A binder for this site has to cover exposed nonpolar side chains, on helices and nearby loops, while accommodating the mostly acidic groups around them. Burying the former is generally rewarding, but burying a charge without a partner is costly.

The target is a UspA domain protein from Halobacteria: MENALVVVEDTIDSKELVREAASFVVAEEATLYLFVMVSRDELERTVSTLERIGEVENTSYGADTALEGATVFLEEVANEALDDIDVEYERVCSVVDDTDRSSAAIQAANENDCDHVFTTGSKRSPTGKALFGDFVQSLILSFDGRVTVDLQ

The starting design is an 89-residue helical minibinder: MKKLKKKAEKFFDYLKSEVESFIEYYFKKIKKKNGDPSSPESFKRLEKLAEKAFVIFIEDNGGEEFTRFDFILFFLVLAKVIERHLKKQ

All structures and binding changes are computed, not measured, and reflect how a prediction model rates each interface. Each variant is built on the working design, the best so far. Substituted residues belong to the binder, and their contact partners to the target.

## Variant 1

Arg68 touches target Phe73 and forms salt bridges with Glu76 and Glu80, while Phe69 lies against Asp10, Gly69 and Ala70. What do Arg68Gln and Phe69Leu do?

Predicted affinity falls sharply. Gln68 keeps only Phe73, and Leu69 touches Gly69 and Phe73. Losing the Asp10 and Ala70 contacts along with the salt bridges may be too costly.

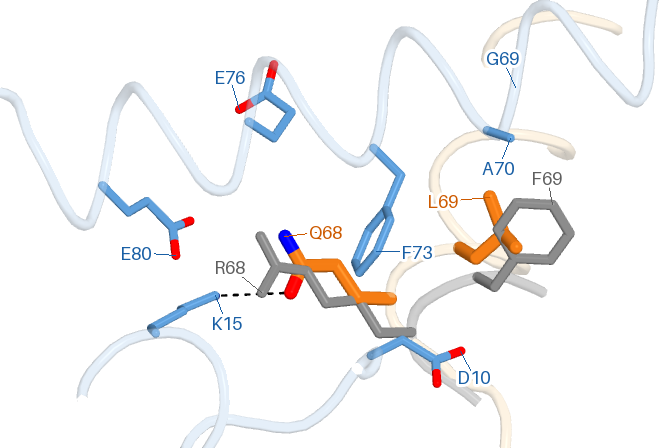
Phe69Leu and Arg68Gln (old side chains gray, new orange) near target Asp10, Phe73, Glu76 and Glu80 (blue). These views use one predicted model apiece and draw its polar contacts as dashes; the text follows the consensus of the predictions, so the two can differ.

## Variant 2

Binder Ala53 touches target Ile53, Arg68 pairs with Glu76 and Glu80, Lys80 with Glu68, and Arg84 with Glu57. How do Ala53Leu, Arg68Tyr, Lys80Phe and Arg84Met fare?

This is a much poorer predicted binder, with no reliable placement. Removing so many positive charges plausibly leaves the target's acids unpartnered.

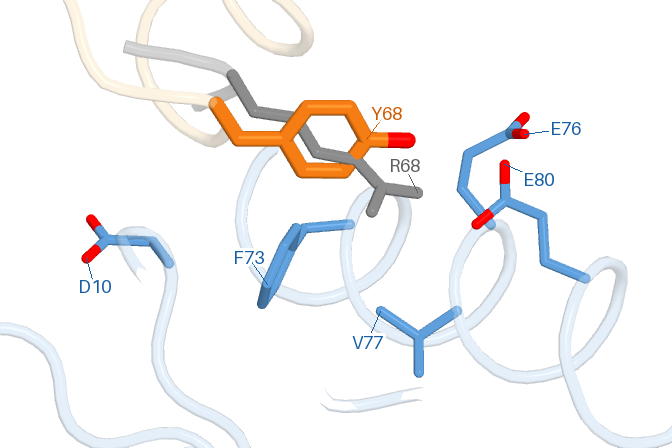
Arg68Tyr near target Phe73, Glu76 and Glu80.

## Variant 3

Asp60 hydrogen-bonds to target Thr49 and pairs with Arg52; Ile72 contacts Gly69, Val72, Phe73 and Glu76. What follows from Asp60Ala and Ile72Ala?

Predicted binding barely changes. Ala60 still touches Thr49, and Ala72 keeps Val72 and Phe73. Binder Arg68 loses Glu76, but binder Phe69 gains a backbone hydrogen bond with Asp10, perhaps offsetting the losses.

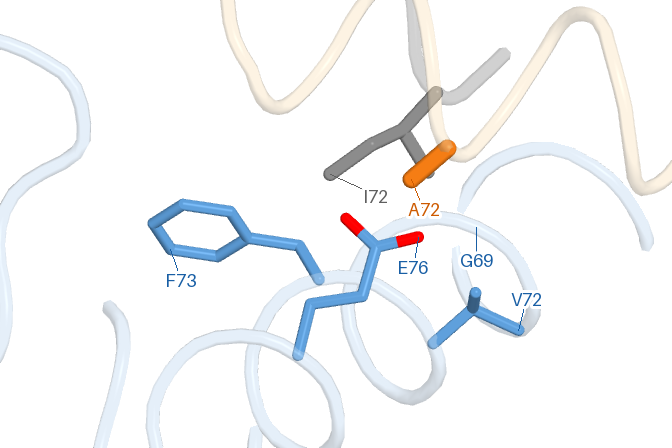
Ile72Ala beside target Val72, Phe73 and Glu76.

## Variant 4

Binder Ala53 faces target Ile53, and Ile72 covers the helix around target Phe73. What about Ala53Ile with Ile72Ser?

The pair is computed to be favorable and becomes the working design. Ser72 touches Phe73 and hydrogen-bonds to Glu76, which binder Arg68 releases. Binder Ile53 and Val77 both meet target Ile53, and binder Phe69 gains Phe73 and the Asp10 backbone bond. A hydroxyl suited to the acid, fuller nonpolar packing, or both could be responsible.

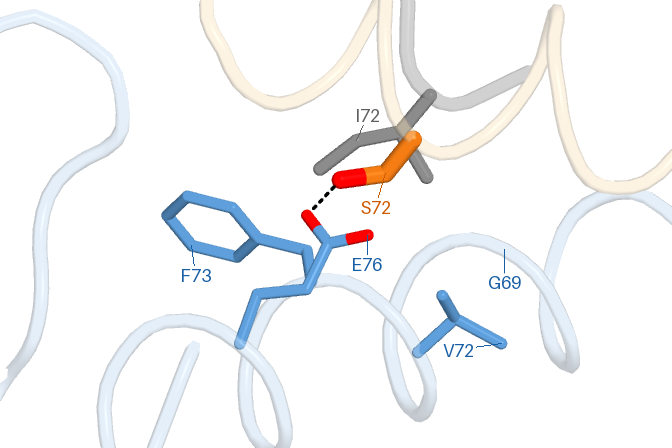
Ile72Ser beside target Phe73 and Glu76.

## Variant 5

Arg68 and Phe69 both engage target Asp10 and Phe73, Ser72 bonds to Glu76, and Leu76 touches Glu68. Where do Arg68Asn, Phe69Leu, Ser72Gly and Leu76Ile lead?

Predicted affinity drops steeply, and the binder's position becomes uncertain. Glycine removes the hydroxyl and may loosen the helix, though any of these substitutions could contribute.

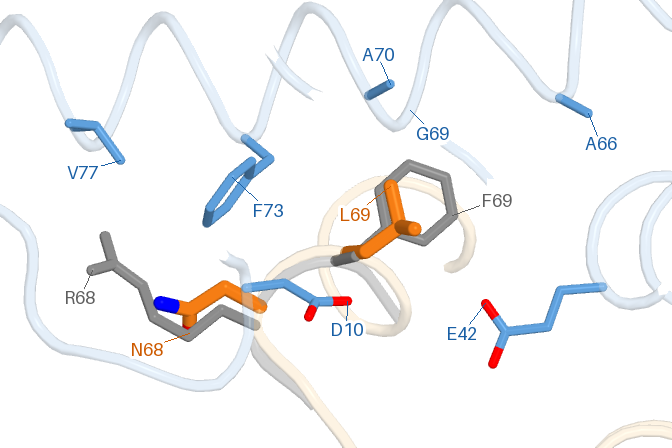
Phe69Leu and Arg68Asn near target Asp10, Gly69 and Phe73.

## Variant 6

Ser17 and Asn61 make no lasting contact, Asp60 pairs with target Arg52, and Arg68 with Glu80. What happens with Ser17Glu, Asp60Ala, Asn61Ala and Arg68Asp?

The variant is predicted to bind about equally well. Ala60 keeps Thr49 and Asp68 keeps Phe73, but their salt bridges go, as do the Asp10 backbone bonds at binder positions 68 and 69. These polar links seem dispensable, perhaps because water competes for them.

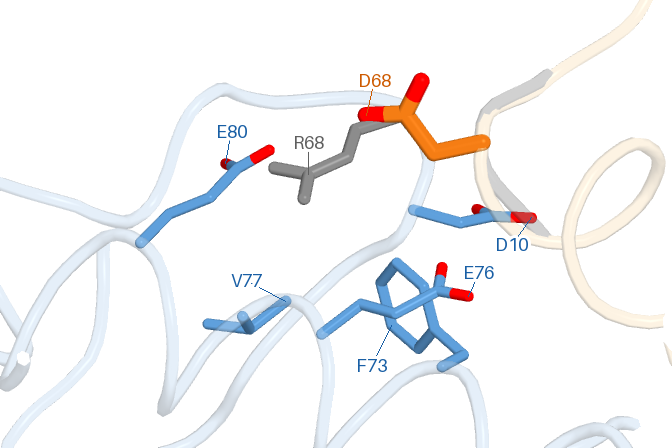
Arg68Asp near target Asp10, Phe73 and Glu80.

## Variant 7

Leu49 touches target Glu57, and Phe57 rests on Thr49 and Ile53. What is the effect of Leu49Phe and Phe57Asp?

The variant is predicted to bind worse. Both new residues only graze those partners, and binder Val77 shifts from target Ile53 to Tyr61. Aspartate is probably poor cover for a largely nonpolar patch, although Phe49 may share the blame.

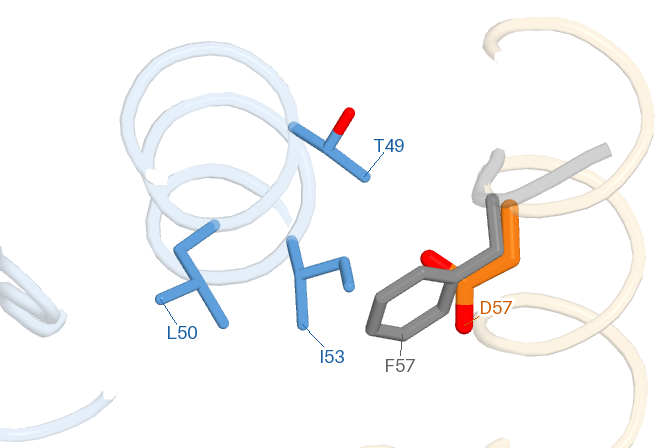
Phe57Asp beside target Thr49, Leu50 and Ile53.

## Variant 8

Leu49 touches target Glu57, while Arg84 pairs with that acid, bonds to the backbone of Glu57 and Asn58, and contacts Thr59. How do Leu49Gln and Arg84Gln compare?

They are computed to be strongly unfavorable, leaving no dependable model of the complex. Glutamine lacks arginine's charge and reach, which may matter here, though Leu49Gln is not tested separately.

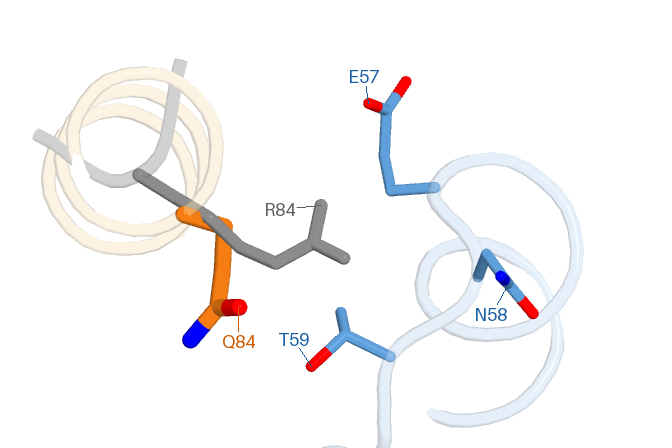
Arg84Gln near target Glu57, Asn58 and Thr59.

## Variant 9

Leu4 has no steady partner, Thr67 and Arg68 bond to target Asp10, and Ser72 to Glu76. What comes of Leu4Lys, Thr67Ser, Arg68Glu and Ser72Thr?

In the prediction, this variant scores far below the working design and has no settled pose. Threonine retains a hydroxyl, but its branch might crowd the site; the contacts cannot identify the cause.

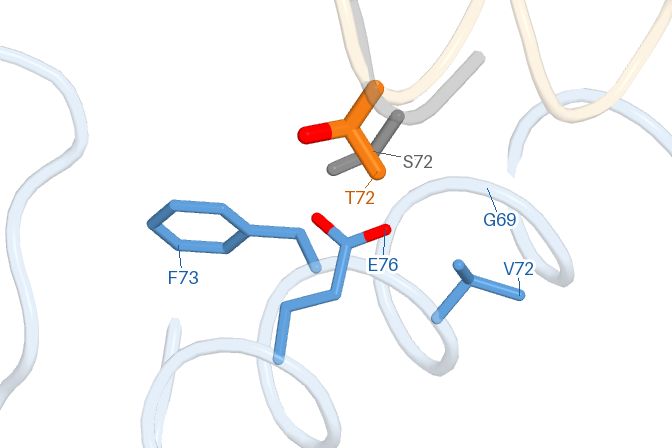
Ser72Thr laid onto the working design's pose, near target Phe73 and Glu76.

## Variant 10

Leu49 contacts target Glu57, and Arg68 reaches Asp10, Phe73 and Glu80. What do Leu49Phe and Arg68Tyr bring?

Predicted affinity falls. Tyr68 spreads across Asp10, Ile12, Asp13 and Phe73, but binder Thr67 and Phe69 lose their Asp10 hydrogen bonds, and Phe49 hardly reaches Glu57. Leu49Phe is shared with variant 7, making it a suspect.

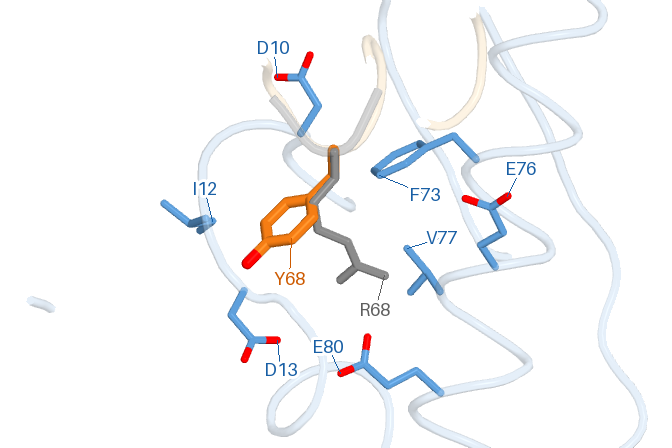
Arg68Tyr near target Asp10, Ile12, Asp13 and Phe73.

## Variant 11

Arg68 pairs with target Glu80, and Ser72 bonds to Glu76. What results from Arg68Gln and Ser72Asp?

The variant is predicted to bind far worse and cannot be placed with confidence. Asp72 would put a negative charge beside Glu76, so repulsion is plausible, though Gln68 also appears in variant 1.

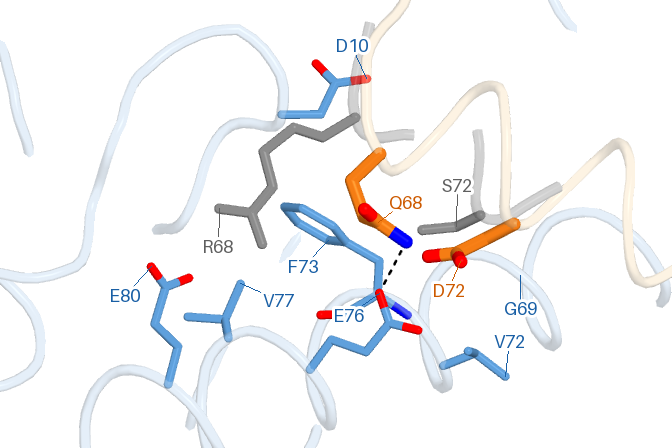
Arg68Gln and Ser72Asp near target Phe73, Glu76 and Glu80.

## Variant 12

Phe57 contacts target Thr49 and Ile53, Glu59 pairs with Arg52, Ser72 bonds to Glu76, and Lys80 pairs with Glu68. How do Phe57Tyr, Glu59Lys, Ser72Asp and Lys80Arg perform?

The set is computed to be highly unfavorable, and its docking is unresolved. Lys59 and Asp72 would each face a like charge, which may overwhelm the more conservative substitutions.

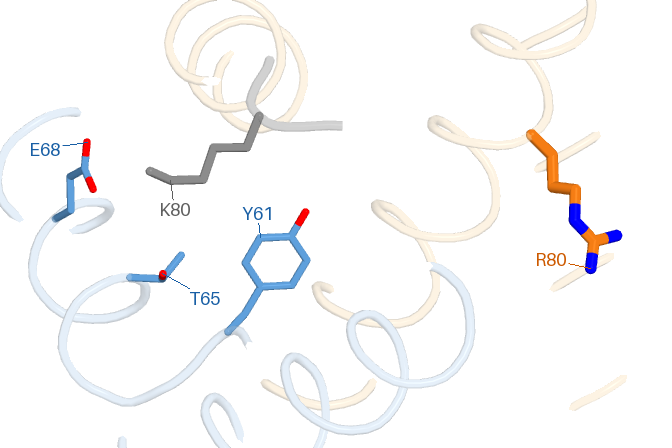
Lys80Arg laid onto the working design's pose, near target Tyr61, Thr65 and Glu68.

## Variant 13

Thr67 bonds to target Asp10, and Arg68 engages Asp10, Phe73 and Glu80. What changes with Thr67Ser and Arg68His?

Predicted affinity holds roughly steady. Both new residues keep their Asp10 hydrogen bonds, and His68 still touches Phe73. The lost Glu80 salt bridge again appears to matter little.

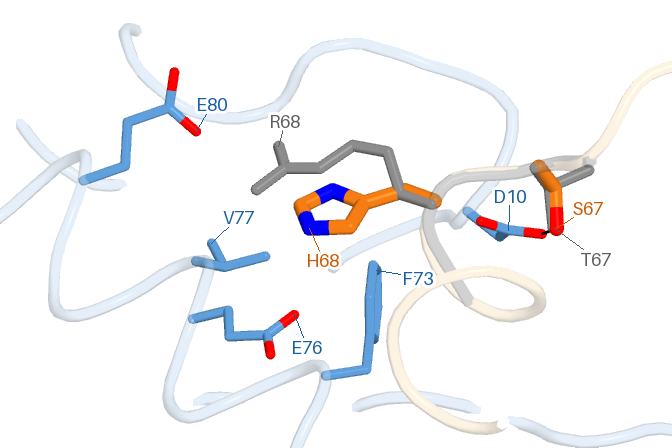
Arg68His and Thr67Ser near target Asp10, Phe73 and Glu80.

## Variant 14

Glu59 pairs with target Arg52, Arg68 with Glu80, Val77 touches Ile53, and His85 bonds to Glu57. What about Glu59Ile, Arg68His, Val77Leu and His85Glu?

The computed effect is about neutral. Ile59 and Glu85 have no steady partners and His68 loses Glu80, while Leu77 reaches Leu50, Ile53 and Tyr61. Broader nonpolar packing may balance the lost polar contacts.

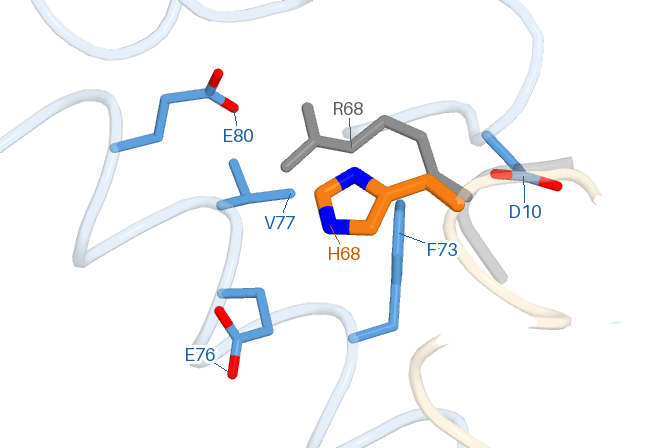
Arg68His near target Asp10, Phe73 and Glu80.

## Variant 15

Arg68 and Phe69 engage target Asp10 and Phe73, Leu76 touches Glu68, and Arg84 pairs with Glu57. Where do Arg68Ile, Phe69Met, Leu76Asn and Arg84Leu leave the design?

It becomes a far poorer predicted binder, without a trustworthy pose. Leucine cannot supply Arg84's polar bonds, one possible cause among several.

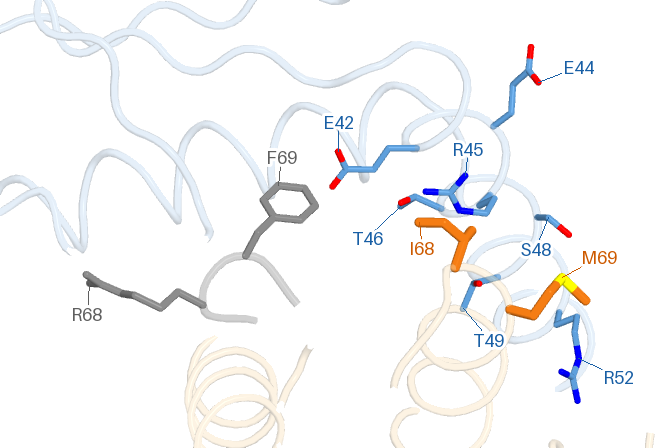
Phe69Met and Arg68Ile laid onto the working design's pose, with target Glu42, Arg45, Thr46 and Thr49.

## Variant 16

Binder Ile53 and Ile56 both contact target Ile53, and Ile56 also touches Arg52. What do Ile53Tyr and Ile56Lys do?

Predicted affinity plunges, and no clear binding arrangement emerges. Tyrosine may be too bulky, and lysine would bring positive charge toward Arg52.

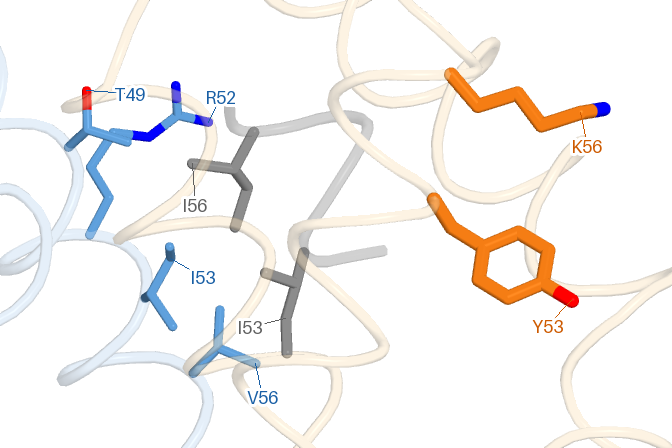
Ile56Lys and Ile53Tyr laid onto the working design's pose, near target Arg52 and Ile53.

## Variant 17

Phe66 has no steady partner, Arg68 and Phe69 engage target Asp10 and Phe73, and Val81 touches Glu57. How do Phe66Leu, Arg68Asp, Phe69Met and Val81Ala fare?

This is a better predicted binder and becomes the working design. Asp68 keeps Phe73, Met69 retains Asp10, Ala70 and Phe73, and Ala81 only brushes Glu57 and Tyr61. Binder Leu73 gains target Leu50, while binder Val77 and Arg84 gain Tyr61. Flexible methionine and smaller alanine may let the helix settle, but no substitution is isolated.

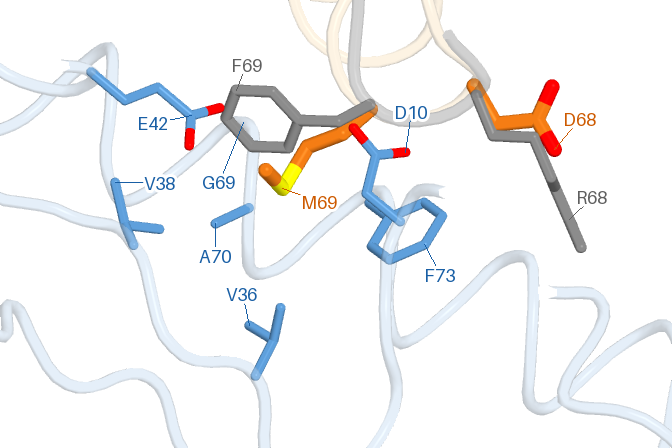
Phe69Met and Arg68Asp near target Asp10, Ala70 and Phe73.

## What the target favors

Variant 17 is the best overall and is predicted to bind far better than the start. It carries Ala53Ile, Phe66Leu, Arg68Asp, Phe69Met, Ile72Ser and Val81Ala.

Its sequence is: MKKLKKKAEKFFDYLKSEVESFIEYYFKKIKKKNGDPSSPESFKRLEKLAEKIFVIFIEDNGGEELTDMDFSLFFLVLAKAIERHLKKQ

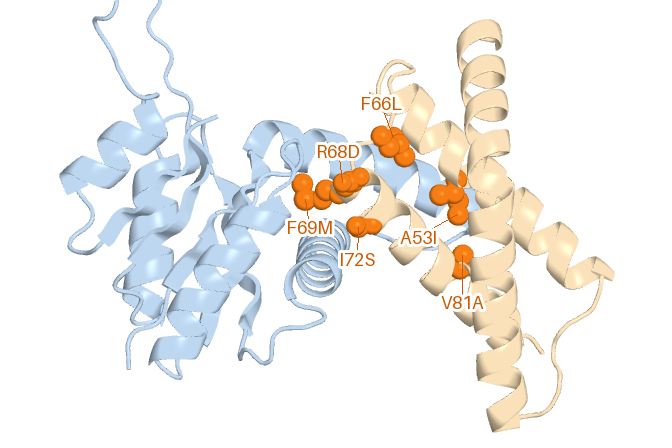
The final complex, target pale blue and binder pale orange, with side chains that differ from the start as orange spheres.

Because substitutions come in groups, these preferences are inferences. The predictions favor nonpolar binder residues along the target's helices: Ile53, Ile56 and Phe57 around target Ile53, Leu73 against Leu50, and Val77 against Tyr61. Position 69 suits methionine or phenylalanine spanning target Asp10, Ala70 and Phe73, and position 67 a hydroxyl for Asp10.

They also favor a small serine at 72 beside target Glu76, with Lys80 and Arg84 facing target Glu68 and Glu57. Salt bridges from binder positions 59, 60 and 68 appear optional.

The choices to avoid, each seen only in poorer predicted binders, are like charges facing target Glu76 from position 72 or Arg52 from 56 or 59, aspartate at 57, tyrosine at 53, leucine at 69, and replacement of Leu49 or Arg84.